Researcher: The target is a BrnT family toxin from unclassified Spirochaetota.

Target sequence: MEERIISRESIVAILNKETDVIVYPSTRDEDLDLYFGKDGVKYLLVVYNRETCTIVTARNMRKNEKEIYNEVIHHEKEKAN

Starting minibinder sequence: SPSEVAIIEEEIQDLFDKIAEIAKRAGGVVFFDENGEDSSASSEAIREVEEILDKIFSLMRELIRLLS

Predicted starting complex, target first:
Amino acid sequence: MEERIISRESIVAILNKETDVIVYPSTRDEDLDLYFGKDGVKYLLVVYNRETCTIVTARNMRKNEKEIYNEVIHHEKEKAN
Amino acid sequence: SPSEVAIIEEEIQDLFDKIAEIAKRAGGVVFFDENGEDSSASSEAIREVEEILDKIFSLMRELIRLLS
């Protein structure tokens, strides 16, 4: 139940990279960033506009998406630590 | 291989640029779904973004396969 509710606190934690986050910044012409992040048991994807400071899109990850995210983040942790 | 990784990362960037284009057409917000499972009504923009996200996740899995 708790993991399905998208709280502003979780979004802020993800945007501040306080958690395990994967970021794809737009480097070409856009001020948009794509975040895939986990805050506790909450797995979120967030599209954020840095220029307007707005959330373009936010939702919970689906089951298969969580599995992919966990595989990617595990690999990133092995490289970093 | 490093060239395959770079190609896939570029594909993800291209897909994200398409999400950015859709967002601009939609006025800056596409959807905000508290449950992450259902939208009560799908717009074309929501469908397009969801299809692109599916592709991005598939490419992320391919990156892991390529990284030993």

Modeller: All the structures and binding outcomes here are computed predictions, not measurements.

Researcher: With the starting design as the reference, what do the binder substitutions F16L and F31V do?

Modeller: They are predicted to be neutral, so the reference stays. In binder helix 1, Phe16 spans the target's Pro25, Ser26, Leu32, Asp33 and Leu34, while leucine keeps only Leu34. In the binder's loop, Val31 loses Phe31's packing against target Thr57 and Arg59 and its backbone hydrogen bond to Ala58. Neither ring seems essential.

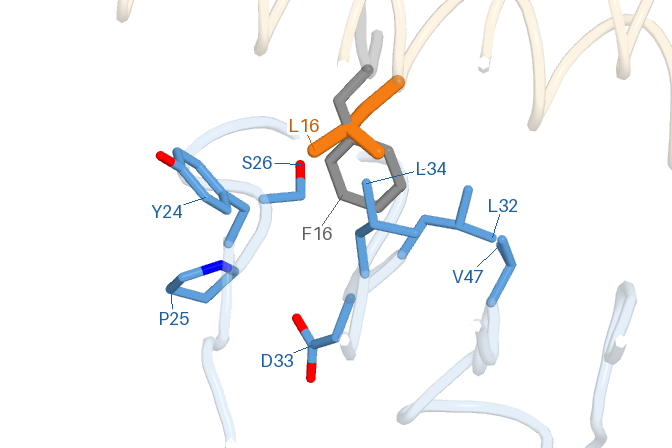
F16L, with the old side chain gray, the new one orange, and target residues including Pro25, Leu32 and Leu34 blue. Only one of the repeated predictions is pictured each time, with dashes for its possible hydrogen bonds; the description keeps to bonds found in a majority of the models.

Researcher: What about I12Y in helix 1 with E50Q in helix 2?

Modeller: That variant ranks lower. Ile12 rests against target Tyr24, which the bulkier tyrosine only grazes. Glu50 forms salt bridges with target Arg59 and Arg62, which uncharged glutamine cannot replace. The binder's loop also loses its backbone bonds to target Ala58. Either substitution could be responsible.

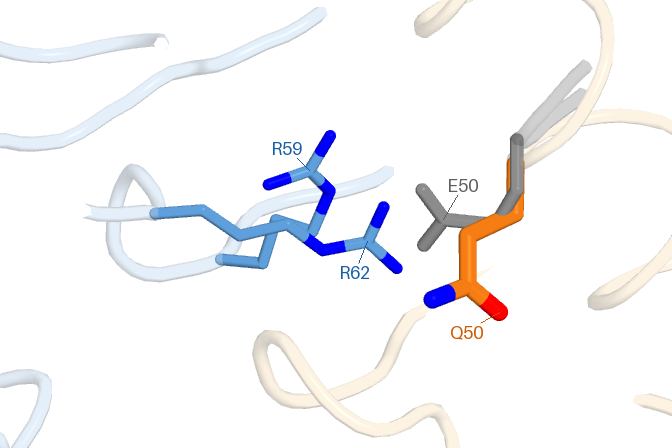
E50Q beside target Arg59 and Arg62.

Researcher: And L53D with I64V, both in helix 2?

Modeller: The pair ranks level with the reference. Position 53 trades hydrophobic contact with target Leu45 for a salt bridge to Arg59, which may compensate. The shorter Val64 keeps target Glu71 and Val72 but loses His75.

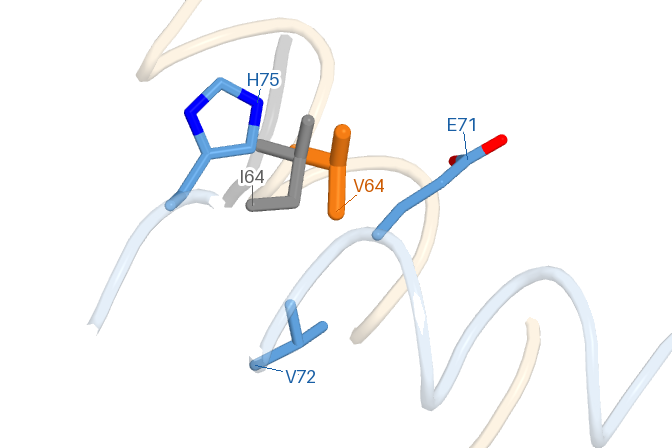
I64V with target Glu71, Val72 and His75.

Researcher: How do F57K and L63I fare in the same helix?

Modeller: This variant is expected to be a far weaker binder, and it cannot be placed reliably on the target. Phe57 normally sits among target Phe36, Leu45, Glu65 and Ile68, whereas Leu63 only brushes target Tyr24. A charge entering that largely hydrophobic patch is the likelier cause, though the trial does not isolate it.

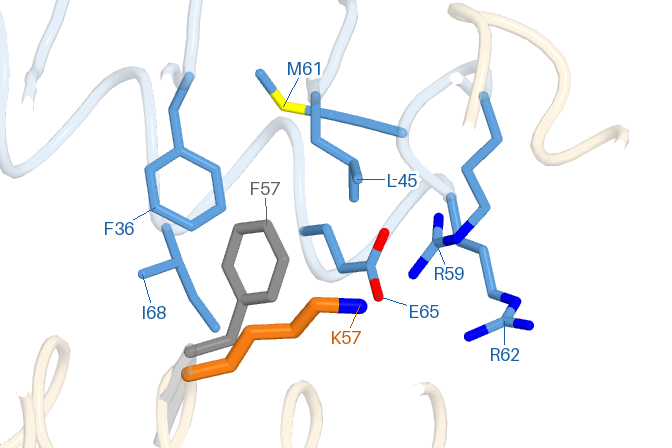
F57K laid onto the reference pose, near target Phe36, Leu45, Glu65 and Ile68.

Researcher: What happens with F31V and E50D?

Modeller: The calculation shows no preference. Val31 gives up the ring's packing, but here retains the backbone bond to target Ala58. Asp50, though shorter than glutamate, still pairs with target Arg59 and Arg62, suggesting that charge matters more than reach.

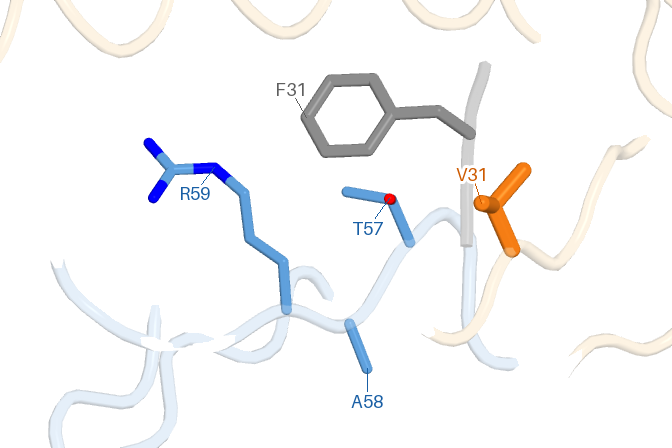
F31V alongside target Thr57, Ala58 and Arg59.

Researcher: And E50D with the loop substitution D33E?

Modeller: They come out even with the reference. Asp50 keeps the salt bridges, and Glu33 keeps Asp33's hydrogen bond to target Ala58. That bond runs between backbones, so it need not depend on side-chain length.

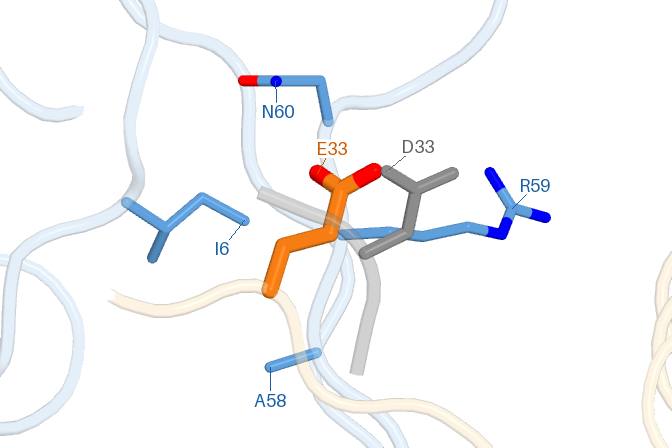
D33E near target Ile6, Ala58, Arg59 and Asn60.

Researcher: What do Q13W and I64R do?

Modeller: They are predicted to be strongly deleterious, and no dependable bound arrangement emerges. In helix 1, Gln13 had hydrogen-bonded to the backbone of target Pro25 and leaned against Arg28. In helix 2, Ile64 had met target Glu71, Val72 and His75. Tryptophan may be too bulky for the first site, or arginine too polar for the second.

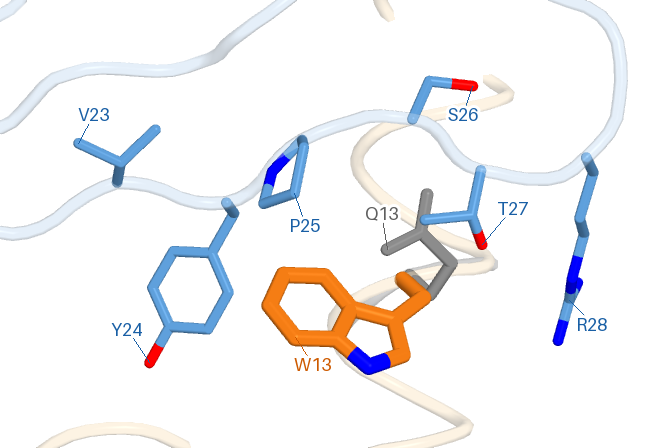
Q13W laid onto the reference pose, beside target Pro25, Thr27 and Arg28.

Researcher: How about A20V in helix 1 with L53Q?

Modeller: The variant comes out behind in the prediction, and its placement is uncertain. Ala20 had touched target Leu32, and Leu53 target Leu45. Since position 53 tolerates aspartate, polarity alone is a poor explanation. Valine may crowd position 20, or glutamine may lack aspartate's compensating salt bridge.

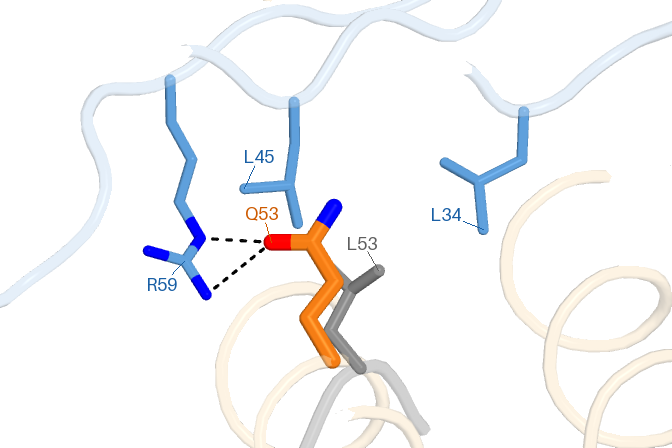
L53Q with target Leu34, Leu45 and Arg59.

Researcher: What if E50D comes with E37D?

Modeller: That is predicted to be neutral. Loop position 37 has no persistent target contact with either side chain, and Asp50 again supplies a negative charge to the target's Arg59 and Arg62.

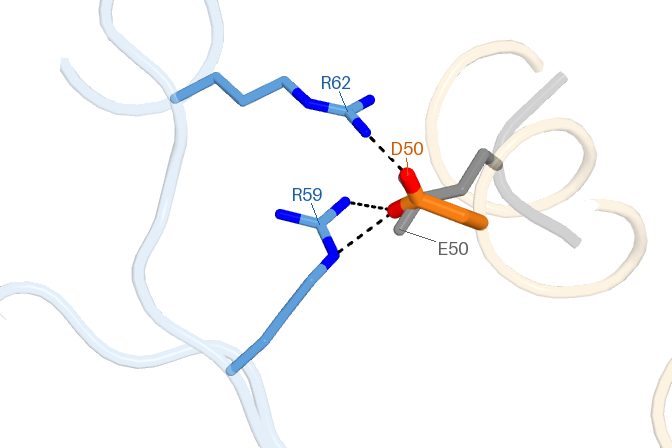
E50D beside target Arg59 and Arg62.

Researcher: And E37D with I64V?

Modeller: The ranking is about unchanged. Position 37 still has no lasting partner, while Val64 holds target Val72 and His75 but loses Glu71. A smaller hydrophobic side chain appears sufficient there.

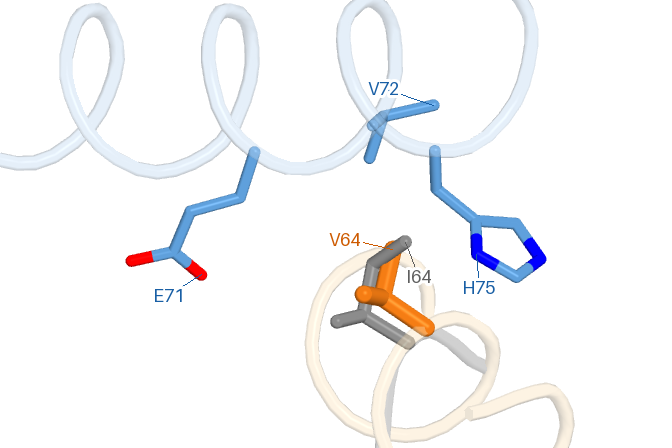
I64V near target Glu71, Val72 and His75.

Researcher: What comes of V29K in the loop with E50P?

Modeller: They are disfavored by the calculation. Position 29 only skims target Val56 before and after. Proline removes the salt bridges to target Arg59 and Arg62 and may distort helix 2. The binder's Glu10, Asp14 and Asp17 also lose their salt bridges to target Arg28, so the cost may be spread out.

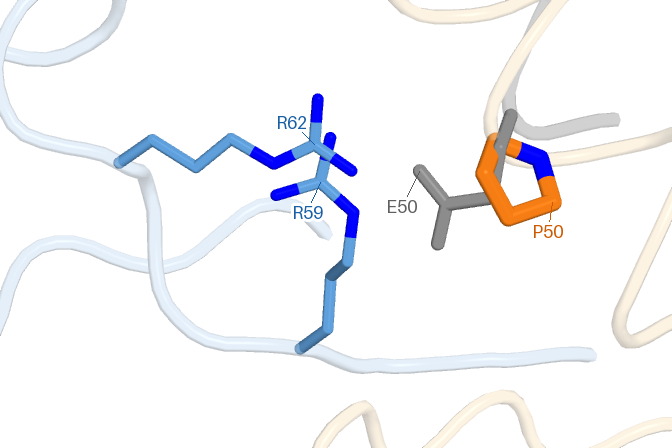
E50P with target Arg59 and Arg62.

Researcher: And I12S with E50V?

Modeller: This is expected to be a weaker binder, with no trustworthy pose to inspect. Serine offers little hydrophobic surface for target Tyr24, and valine has no charge for target Arg59 and Arg62. Both plausibly contribute.

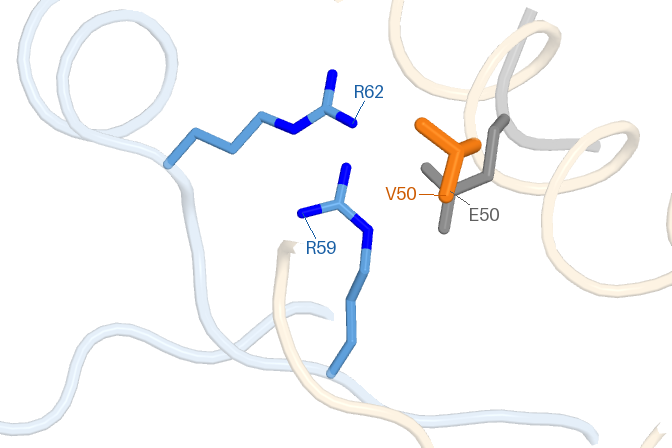
E50V near target Arg59 and Arg62.

Researcher: How does F31L with E50D compare?

Modeller: It ranks about the same as the reference. Leu31 makes only glancing contact with the target strand from Val56 to Ala58, and the loop's backbone bonds to Ala58 disappear. Asp50 retains its salt bridges. The loop's exact fit seems to have some latitude.

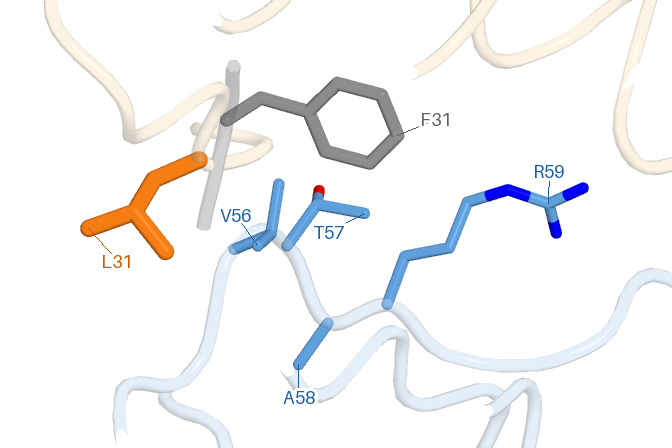
F31L along target Val56, Thr57, Ala58 and Arg59.

Researcher: What about F16T with D33F?

Modeller: This variant ranks higher and becomes the reference, so both substitutions carry forward. Thr16 keeps target Ser26 and Leu34, gives up Pro25, Leu32 and Asp33, and gains Tyr24. The binder's Asp17 gains hydrogen bonds to target Thr27, perhaps because helix 1 settles differently. Phe33 only brushes target Arg8 and Ile11, and the loop loses backbone bonds to target Val56 and Ala58. The contacts do not clearly explain the gain, since bonds to Thr27 also appear in neutral trials.

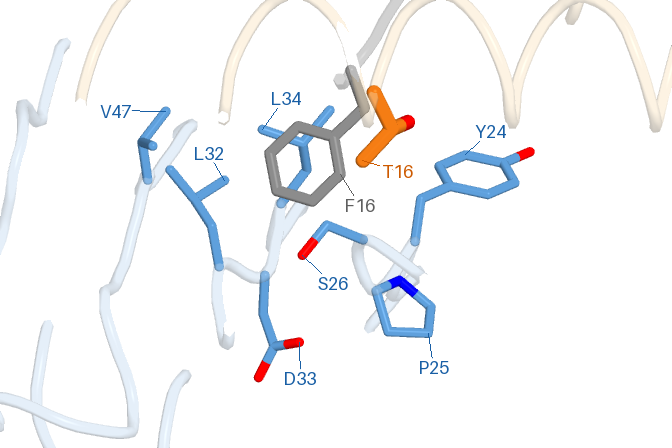
F16T among target residues including Tyr24, Ser26 and Leu34.

Researcher: On that reference, what do F57M and M60I do in helix 2?

Modeller: They are predicted to be deleterious and are not kept. Met57 retains target Phe36, Glu65 and Ile68 but loses Leu45. Ile60 retains target Tyr24, Phe36 and Ile68 but loses Val72. Both remain hydrophobic, so shape probably matters on this surface too.

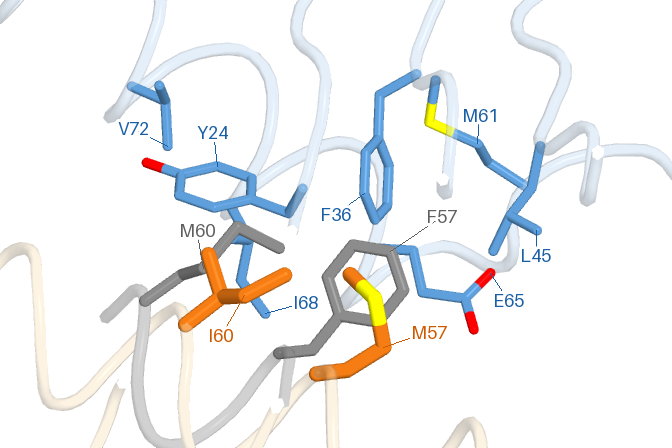
F57M and M60I with target Tyr24, Phe36, Leu45, Ile68 and Val72.

Researcher: And F57M with D38E?

Modeller: That pair ranks lower. Loop position 38 has no stable target contact either way, which points toward Met57. It again loses target Leu45, and the binder's Met60 loses target Val72. Flexible methionine may fill this patch less well than a broad aromatic ring.

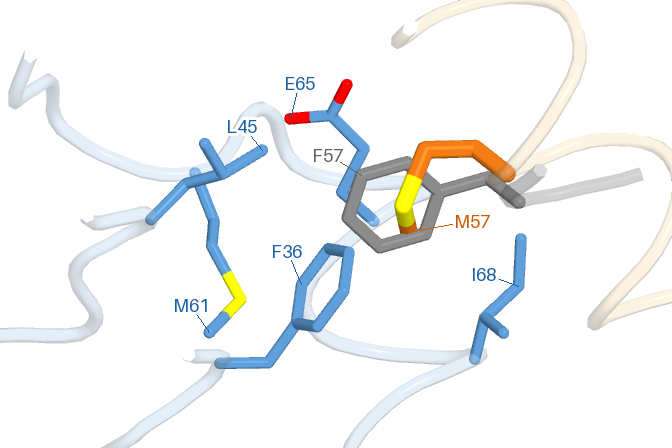
F57M near target Phe36, Leu45, Glu65 and Ile68.

Researcher: What happens with A23G and K24L in helix 1?

Modeller: They come out behind in the prediction. Gly23 loses alanine's light contact with target Leu32 and Val56, and glycine tends to destabilize helices. Leu24 still touches target Glu30 but cannot form lysine's salt bridge with it. Either effect could account for the result.

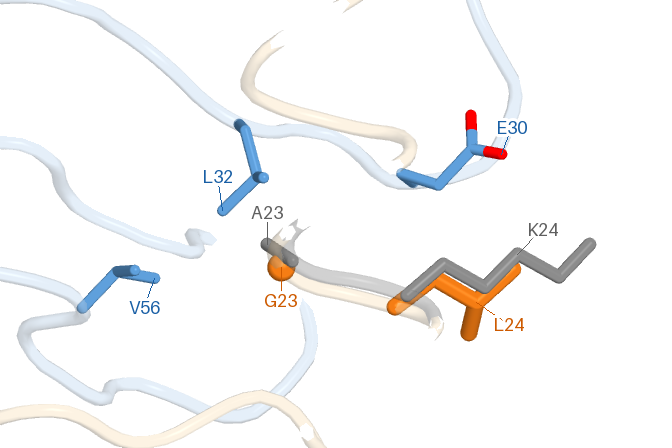
K24L and A23G with target Glu30, Leu32 and Val56.

Researcher: And I19Y in helix 1 with L53V in helix 2?

Modeller: The pair is favored by the calculation and becomes the reference. Ile19 had contacted target Leu32 and Leu34, whereas Tyr19 contacts Leu34 and Val47. Val53 preserves leucine's contact with target Leu45, although the binder's Phe57 loses its own, so that particular Phe57 contact seems dispensable. The tyrosine ring may cover the hydrophobic strands better while valine makes room, but neither substitution is tested alone.

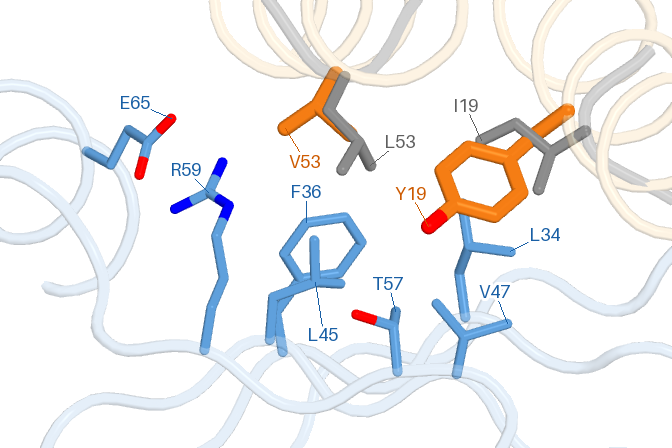
I19Y and L53V with target residues including Leu34, Leu45 and Val47.

Researcher: Which design is best overall?

Modeller: The one carrying F16T, I19Y, D33F and L53V. It ranks far higher than the start, and its interface is predicted with confidence.

Final sequence: SPSEVAIIEEEIQDLTDKYAEIAKRAGGVVFFFENGEDSSASSEAIREVEEIVDKIFSLMRELIRLLS

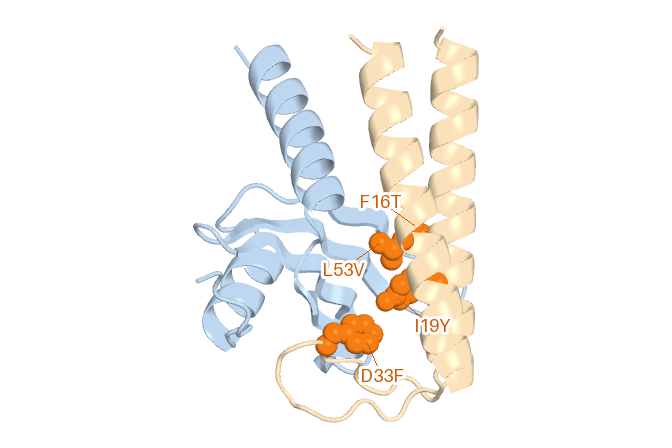
The whole final complex, with the target pale blue, the binder pale orange and side chains that differ from the start as orange spheres.

Researcher: What does this target want from a binder?

Modeller: The predictions favor hydrophobic coverage bordered by matching charges. In helix 2, aromatic Phe57 and long, nonpolar Met60 cover target Phe36 and Ile68. Valine at 53 meets target Leu45, and isoleucine or valine at 64 meets target Val72. Position 50 appears to need an acid, glutamate or aspartate, for target Arg59 and Arg62.

In helix 1, the favored design sets Ile12 and Thr16 against target Tyr24, Tyr19 against target Leu34 and Val47, and small Ala20 against target Leu32. Polar Gln13 and Asp17 hydrogen-bond to target Pro25 and Thr27, while Lys24 lies beside target Glu30. The binder's loop follows the target strand from Ile55 to Arg59 and is more forgiving, accepting different side chains at 31 and 33.

The predictions most strongly disfavor the variants with lysine at 57, or with tryptophan at 13 plus arginine at 64. They also argue against methionine at 57, losing the acid at 50, tyrosine or serine at 12, and the pairs A20V with L53Q and A23G with K24L. Because every trial pairs substitutions, preferences at single positions remain inferences.